Antibody Fv variants against a DUF1659 domain-containing protein

The target is the DUF1659 domain-containing protein from Selenomonas ruminantium.

Target sequence: MATRMNPVTKLQIKVVIGTDPKGKDQLACRSYTVSSDLADADVLSIGSKLAALQNYPVHAICRQDDATLAE

Starting Fv, with the heavy chain (HC) and light chain (LC) each numbered sequentially: VH: QVQLQQSGPRLVRPSQTLSLTCAISGDSVSNGDVLWSWIRQSPSRGLEWLGRTAVYPGGTNDYAVSVKSRITVNPDTSRNQFTLQLNSVTPEDTALYYCARTLDPFETMRPDFDYWGQGTLVTVSS VL: QSALTQPASVSGSPGQSITISCTGTSSEVFLEDLLSWYQQHPDKAPKVLLYEATKRASGVSSRFSGSKSGNTASLTISGLQAEDQADYHCSSLTRDVKWVFGGGTKLTVL

Computed backbone of the complex, before any changes:
């Protein structure tokens, strides 16, 4: 009976820009709003092509979905 | 202040190669935060992105599917410029050609072209 | 053919508001974040008006505004003035991270 209302999908690309003195990776994140109808394989492909425009190691390509639930 | 100055011939015969040069001042063709593109405009096709330089040394250029078999975009670091070569031209390649700069879409949410050359009208005709 | 569709022309009278649409498929272009609008006067290169679909570039009048809904973005010009007579283009990135432009819209101010 519950449905997702107003879905928002973010493609997130996290890259390693350095390491702090404690040995922990320092990350930079870029976030892009993409169609919620995209398959995960398509989101990953788009993220990989965007990440190829820079030289830092890719830590992760993530999909984040947010929605309001109703009814 | 970034300025792009274009040069090259305005008349090219069919089957020959169209060659244009874009000289850059106020920035470097090797700037790792930007891309250098060629765009053309015609009444029948409107604005058409043709291709762009690599973002970093060792990266690859990229081109529009419609022209990728005929196009080369080459940076020239020593002269701080980049060139367009379009092989085997036909009258359909007649257009106003622009060079342009854009920020890397990975680095910014602005994949817009912020600086443009003055334009070169190239006619392909016998 | 272009992945972004615009009307070929629109017209309006001084003082009115007009809207120009730019429609793509959500699976082919980044309409939500990576869409730009350009103004082009005769014999000049295009100049960016809006980026990120709704944000004004530096120095652009607040009479220019943008909106987006699904696979359609819109440019609205309020308080139409004679100098707004120009061609207007939308642009975005494809799924292959290639630039694409709409076919362009000629605005006539009557």

Binding has not been measured, and all structures and outcomes here are computed predictions.

Round 1 tries LC S26T, and the short version is no predicted change in binding. This CDR-L1 serine only grazes target S35, and threonine makes no lasting contact. Nearby, LC E32 gains a backbone-to-backbone hydrogen bond with target T33, to no evident benefit. The starting design remains the parent sequence, the best so far and the base for the next substitution.

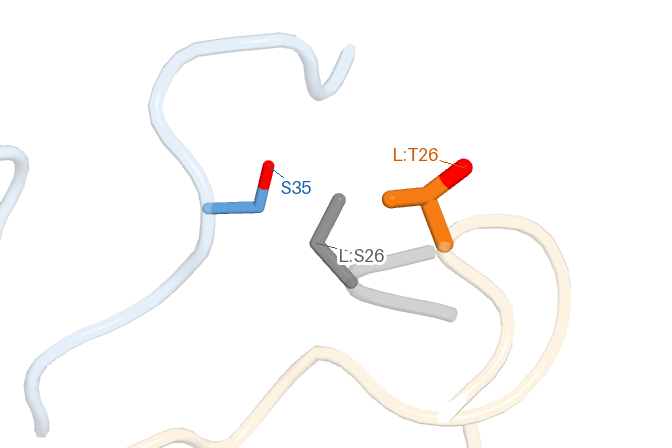
LC S26T beside target S35, with the old side chain in gray, the new one in orange and target residues in blue. Dashes in these pictures mark polar contacts in a single prediction; the text follows the consensus of the predictions, so the two can differ.

In round 2, HC R52Y is predicted to be inconsequential for binding. The CDR-H2 tyrosine rests against target L53, which arginine hardly reaches, and HC Y56 gains a hydrogen bond to the backbone of target Q54. However, HC V55 loses its contact with that leucine, so one hydrophobic contact may simply replace another. The parent sequence stays.

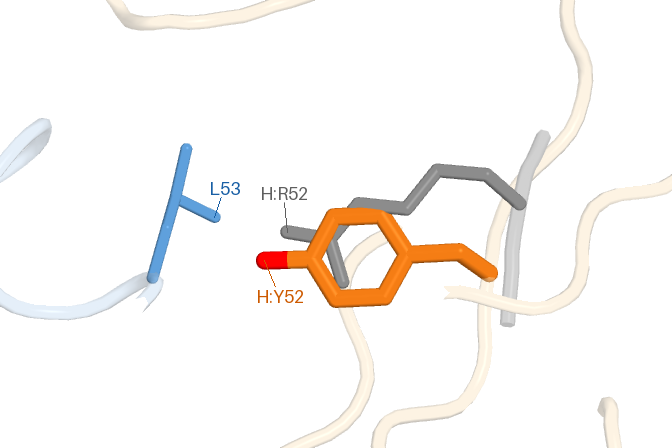
HC R52Y with target L53.

Carrying LC R95E in round 3, the Fv is predicted to be a weaker binder than the parent sequence. The CDR-L3 arginine lies against target D42 and I46 and forms a salt bridge with the aspartate. Glutamate keeps only the contact with target I46, which LC L31 now also touches. Placing a negative charge near an acidic target residue is a plausible cause of the decline. The substitution is dropped.

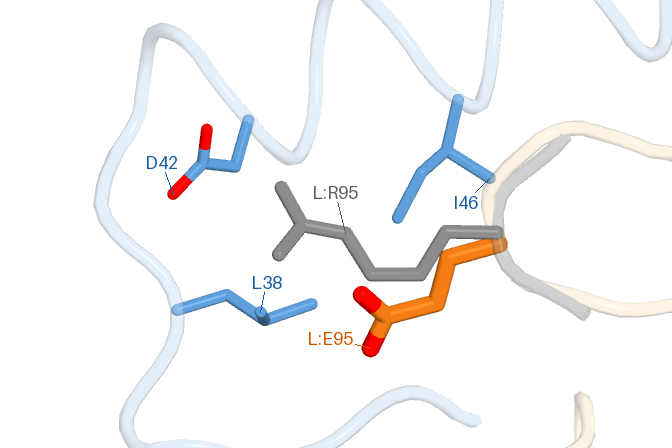
LC R95E with target L38, D42 and I46.

For the LC S27N variant in round 4, predicted affinity stays level with the parent sequence. Neither serine nor asparagine holds a contact with the target from this CDR-L1 position, so the interface has little reason to favor either polar side chain. Serine is retained.

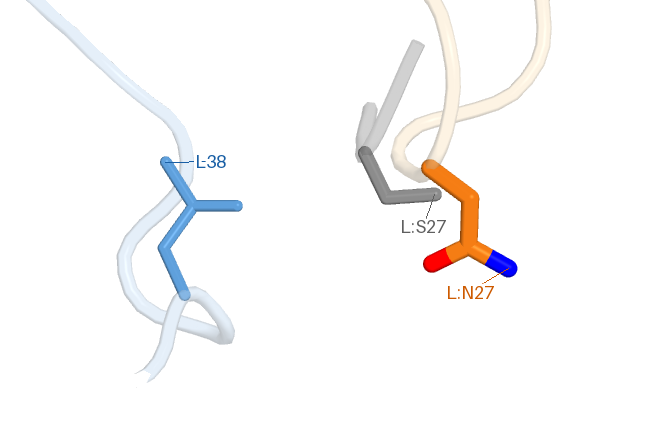
LC S27N with target L38.

Round 5 tries LC E32Q, which in short is expected to leave binding unchanged. The CDR-L1 glutamate only brushes target T33, whereas glutamine settles against it and forms a backbone-to-backbone hydrogen bond. The closer contact and the removal of a charge apparently add little, and the substitution is not kept.

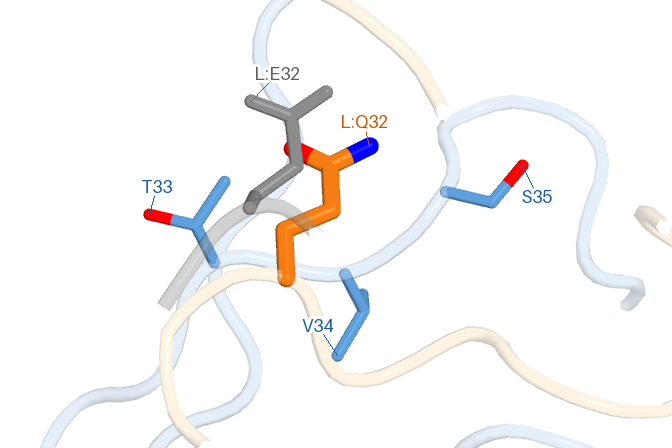
LC E32Q with target T33, V34 and S35.

For binding to the target, HC P105V in round 6 is modelled as neutral. The CDR-H3 proline touches target L53 and makes a backbone hydrogen bond to target Y32. Valine loses the bond but keeps the leucine contact, which suggests that another small nonpolar side chain serves about as well. The parent sequence keeps proline.

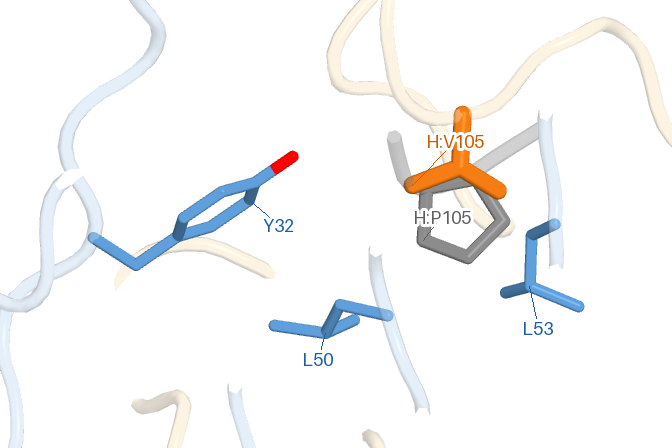
HC P105V with target Y32, L50 and L53.

With LC D33N in round 7, the Fv is expected to bind no differently from the parent sequence. The CDR-L1 aspartate lies against target T33 and hydrogen-bonds to both its side chain and its backbone. Asparagine stays in contact but loses these bonds. LC E32 gains a backbone-to-backbone bond with the same threonine, which may compensate. Aspartate stays.

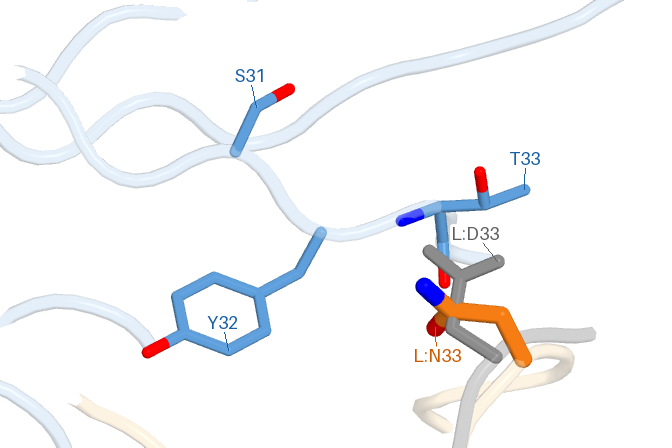
LC D33N with target S31, Y32 and T33.

For the HC T108S variant in round 8, computed affinity holds steady. The substitution removes a methyl group in CDR-H3 and keeps the hydroxyl. Neither residue engages the target consistently in this background, and the parent sequence is unchanged.

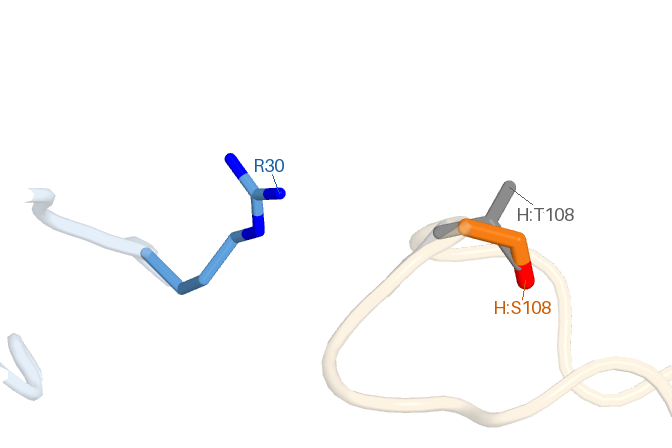
HC T108S with target R30.

Round 9 tries LC F30V, and the short version is far better predicted binding. The CDR-L1 phenylalanine leans on target I46 in the helix. Valine instead sits against target loop residues S35 and L38 and forms a backbone-to-backbone hydrogen bond with the serine. LC L31 takes over the contact with target I46, HC P105 reaches target L50, and the backbones of LC E32 and target T33 form a hydrogen bond.

That last bond also appears in rounds 1, 5 and 7 with no predicted gain, so it is unlikely to explain the result alone. More plausibly, removing the bulky ring lets CDR-L1 fit more closely while a neighboring leucine covers the hydrophobic spot. LC F30V enters the parent sequence.

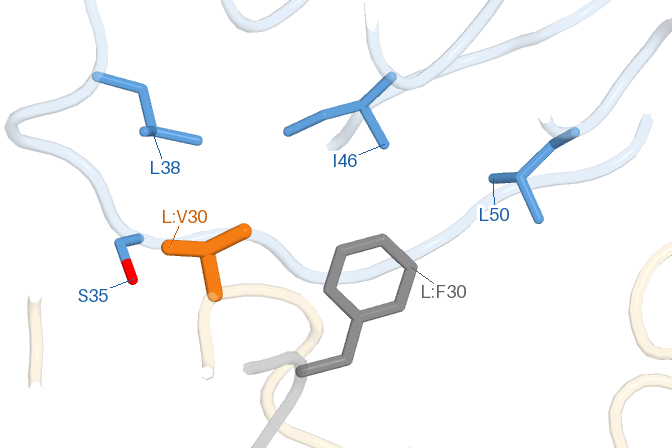
LC F30V with target S35, L38, I46 and L50.

In round 10, HC D104T is predicted to benefit binding. The CDR-H3 aspartate scarcely meets target L53, while threonine packs against it. An uncharged side chain with a methyl group probably suits this leucine better than a carboxylate, which is costly to shield from water. HC V55 also gains contacts with target Q54 and N55, and HC F106 with target A28. In exchange, HC Y56 stops packing against target N55, and HC P105 loses its bond to target Y32 and its contact with target L50. HC D104T is carried forward alongside LC F30V.

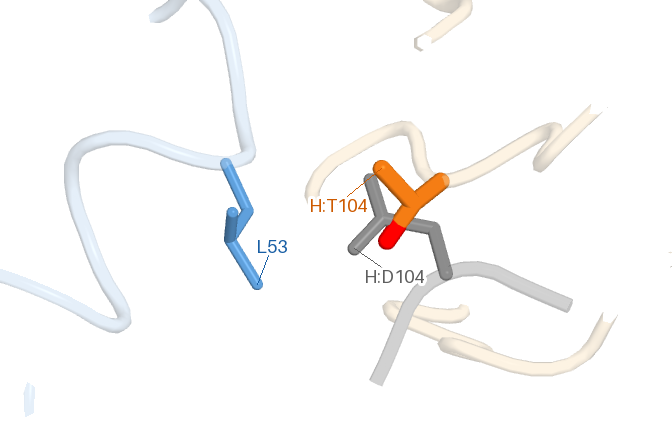
HC D104T with target L53.

Carrying HC T108E in round 11, the Fv is predicted to bind much like the parent sequence. In this background the threonine makes a backbone hydrogen bond to target R30. Glutamate only skims that arginine and forms no salt bridge, despite the opposite charges. HC T104 gains a hydrogen bond to the backbone of target L53, and LC E32 meets target T33, perhaps offsetting the loss. Threonine is retained.

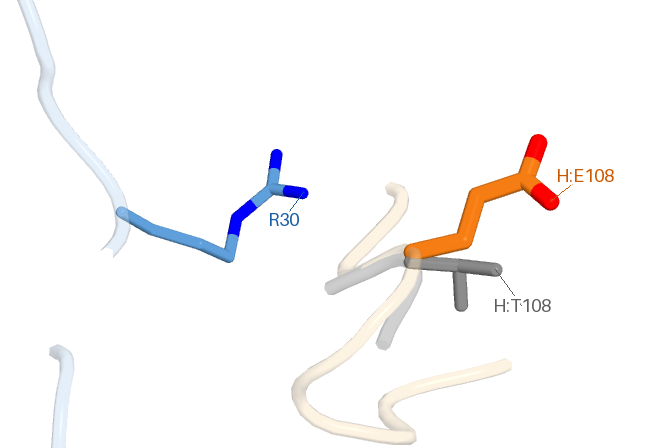
HC T108E with target R30.

For the LC D96N variant in round 12, expected affinity stays level. The CDR-L3 aspartate forms a salt bridge with target K49, and asparagine replaces it with a hydrogen bond. LC E32 again comes against target T33. A neutral polar partner seems sufficient for the lysine, but it offers no advantage and the parent sequence stands.

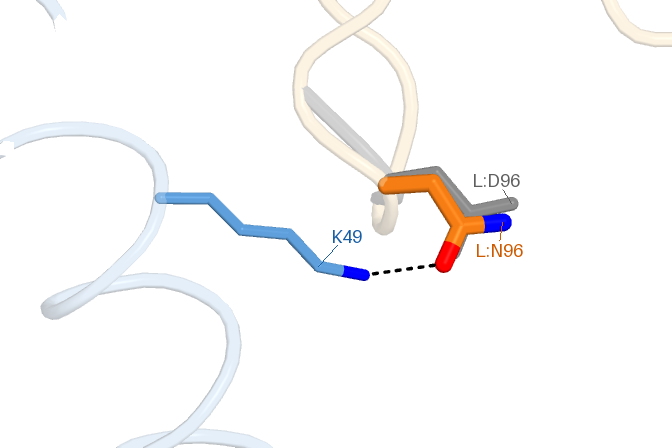
LC D96N with target K49.

Round 13 tries HC G32S, with no change in modelled binding. The CDR-H1 glycine makes only glancing contact with target N55, while serine rests against it and forms a hydrogen bond. The contacts do not explain why this brings no gain, though such bonds often just replace bonds to water. Glycine stays.

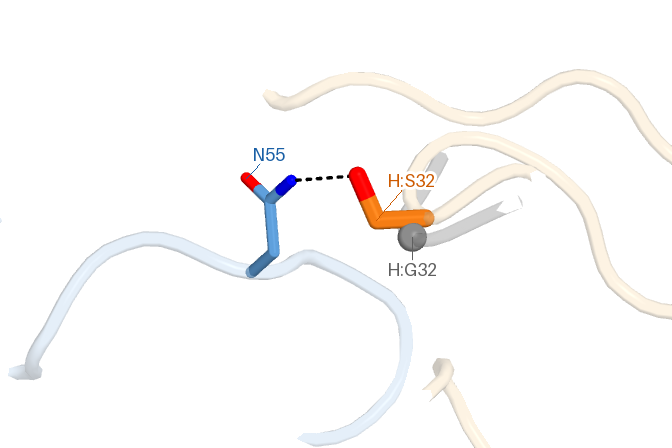
HC G32S with target N55.

For binding to the target, HC M109W in round 14 is predicted to be harmful. In the current parent sequence, this CDR-H3 methionine lies along target R30 and Q54. Tryptophan contacts target Y32, L50 and L53 instead. HC L35 and HC T104 both stop packing against target L53, and HC E107 loses its hydrogen bond to target Y56. New hydrogen bonds, from HC T104 to the backbone of target L53 and from the HC F106 backbone to target R30, do not make up for this. The large ring appears to abandon methionine's site and displace useful neighbors, and it is not kept.

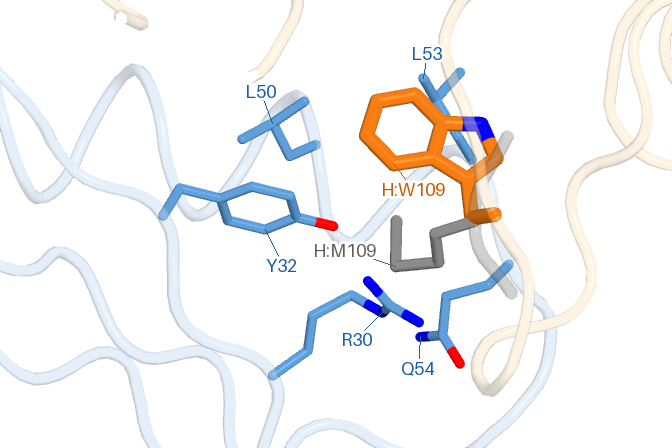
HC M109W with target R30, Y32, L50, L53 and Q54.

With HC F106Q in round 15, the Fv is predicted to be a weaker binder than the parent sequence. The CDR-H3 phenylalanine nestles among target strand residues I13, V15, A28, C29 and R30 and target loop residues Q54 and Y56. Glutamine keeps only the tyrosine contact. HC T104 also comes off target L53, and HC E107 loses its bond to target Y56, while HC M109 gains contact with target L50, and LC E32 and LC D33 with target T33. A flexible polar amide is presumably a poor replacement for a ring in this largely hydrophobic site. Phenylalanine stays.

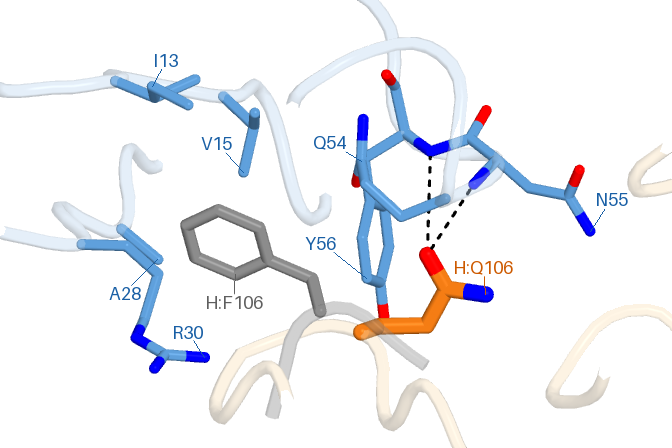
HC F106Q with target I13, V15, A28, R30, Q54, N55 and Y56.

For the LC R95Y variant in round 16, predicted affinity rises relative to the parent sequence. The salt bridge to target D42 disappears, but tyrosine packs against target V34, L38 and I46 and hydrogen-bonds to the backbone of target S35. HC E107 also gains packing against target Y56. LC V30 gives up its bond to target S35 and its contact with target L38, and LC E32 loses its bond to target T33.

Glutamate in round 3 also removes the salt bridge, so the outcome seems to depend on what takes its place. An uncharged ring covering the hydrophobic patch is apparently worth more than the ion pair. LC R95Y joins the parent sequence.

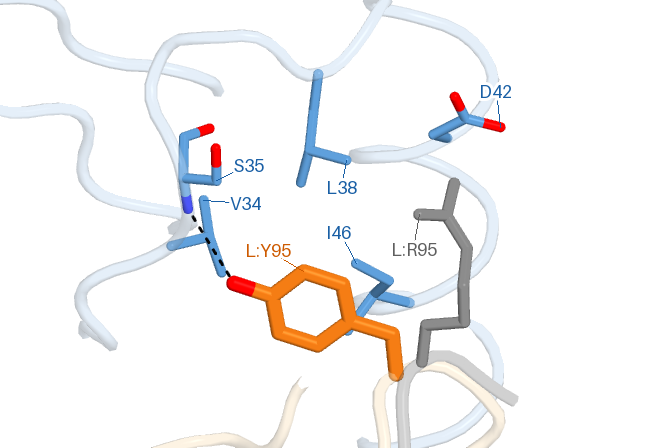
LC R95Y with target V34, S35, L38, D42 and I46.

Round 17 tries HC M109D, and the short version is worse predicted binding. Methionine's contacts with target R30 and Q54 vanish, and aspartate finds no stable partner. HC G32 and HC Y56 lose their backbone hydrogen bonds to target N55, although HC Y56 now leans on it, and HC E107 loses its bond to target Y56. Aspartate and tryptophan both vacate the same site, which suggests that methionine's length and flexibility suit it. The substitution is dropped.

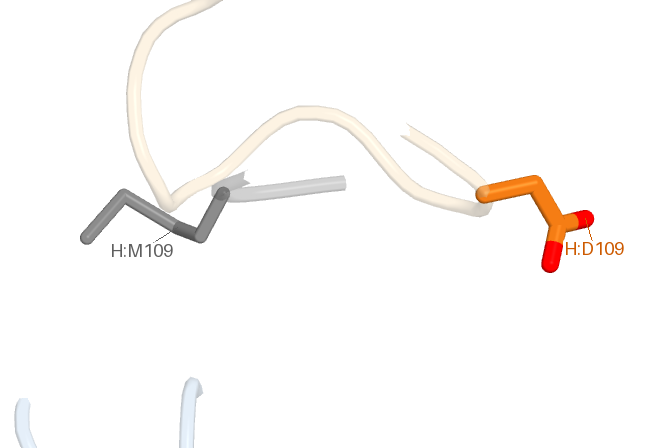
HC M109D, with the old binder laid onto the new pose and no target residue close enough to be drawn.

The best design overall is the round 16 variant, carrying LC F30V, HC D104T and LC R95Y. It is predicted to bind far better than the starting Fv, and its interface is modelled with confidence.

Final sequence: VH: QVQLQQSGPRLVRPSQTLSLTCAISGDSVSNGDVLWSWIRQSPSRGLEWLGRTAVYPGGTNDYAVSVKSRITVNPDTSRNQFTLQLNSVTPEDTALYYCARTLTPFETMRPDFDYWGQGTLVTVSS VL: QSALTQPASVSGSPGQSITISCTGTSSEVVLEDLLSWYQQHPDKAPKVLLYEATKRASGVSSRFSGSKSGNTASLTISGLQAEDQADYHCSSLTYDVKWVFGGGTKLTVL

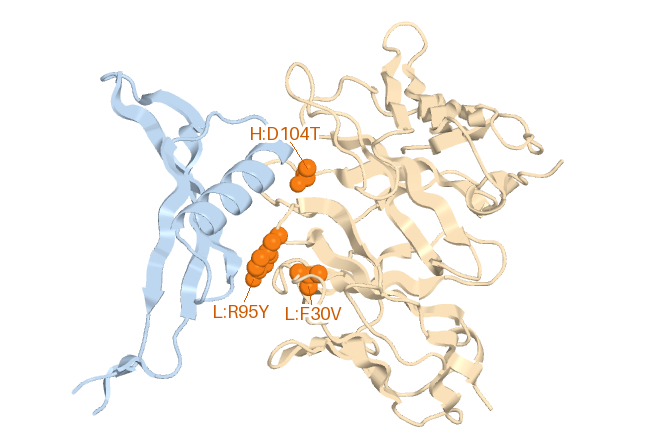
The whole final complex, with the target in pale blue, the binder in pale orange and the side chains that differ from the start as orange spheres.

The predictions favor a binder that covers this target's hydrophobic patches with side chains of fitting size. In CDR-H3, that means an aromatic ring at HC 106 against the strands around target I13 and V15, a long, flexible methionine at HC 109 along target R30 and Q54, and a small uncharged residue such as threonine at HC 104 beside target L53. HC L35, HC V55 and LC V97 also surround that leucine. On the light chain, the predictions favor tyrosine at LC 95 over target V34, L38 and I46, and a compact residue such as valine at LC 30, with LC L31 covering target I46 and L50 and LC L34 against target Y32.

The polar contacts look more tolerant. Aspartate or asparagine serves at LC 96 opposite target K49 and at LC 33 opposite target T33, while the substitutions tried at LC 26, LC 27, LC 32, HC 32 and HC 108 bring no predicted gain. The predictions argue against an acidic side chain at LC 95, HC 104 or HC 109, a bulky ring at LC 30 or HC 109, and a polar amide in place of the ring at HC 106.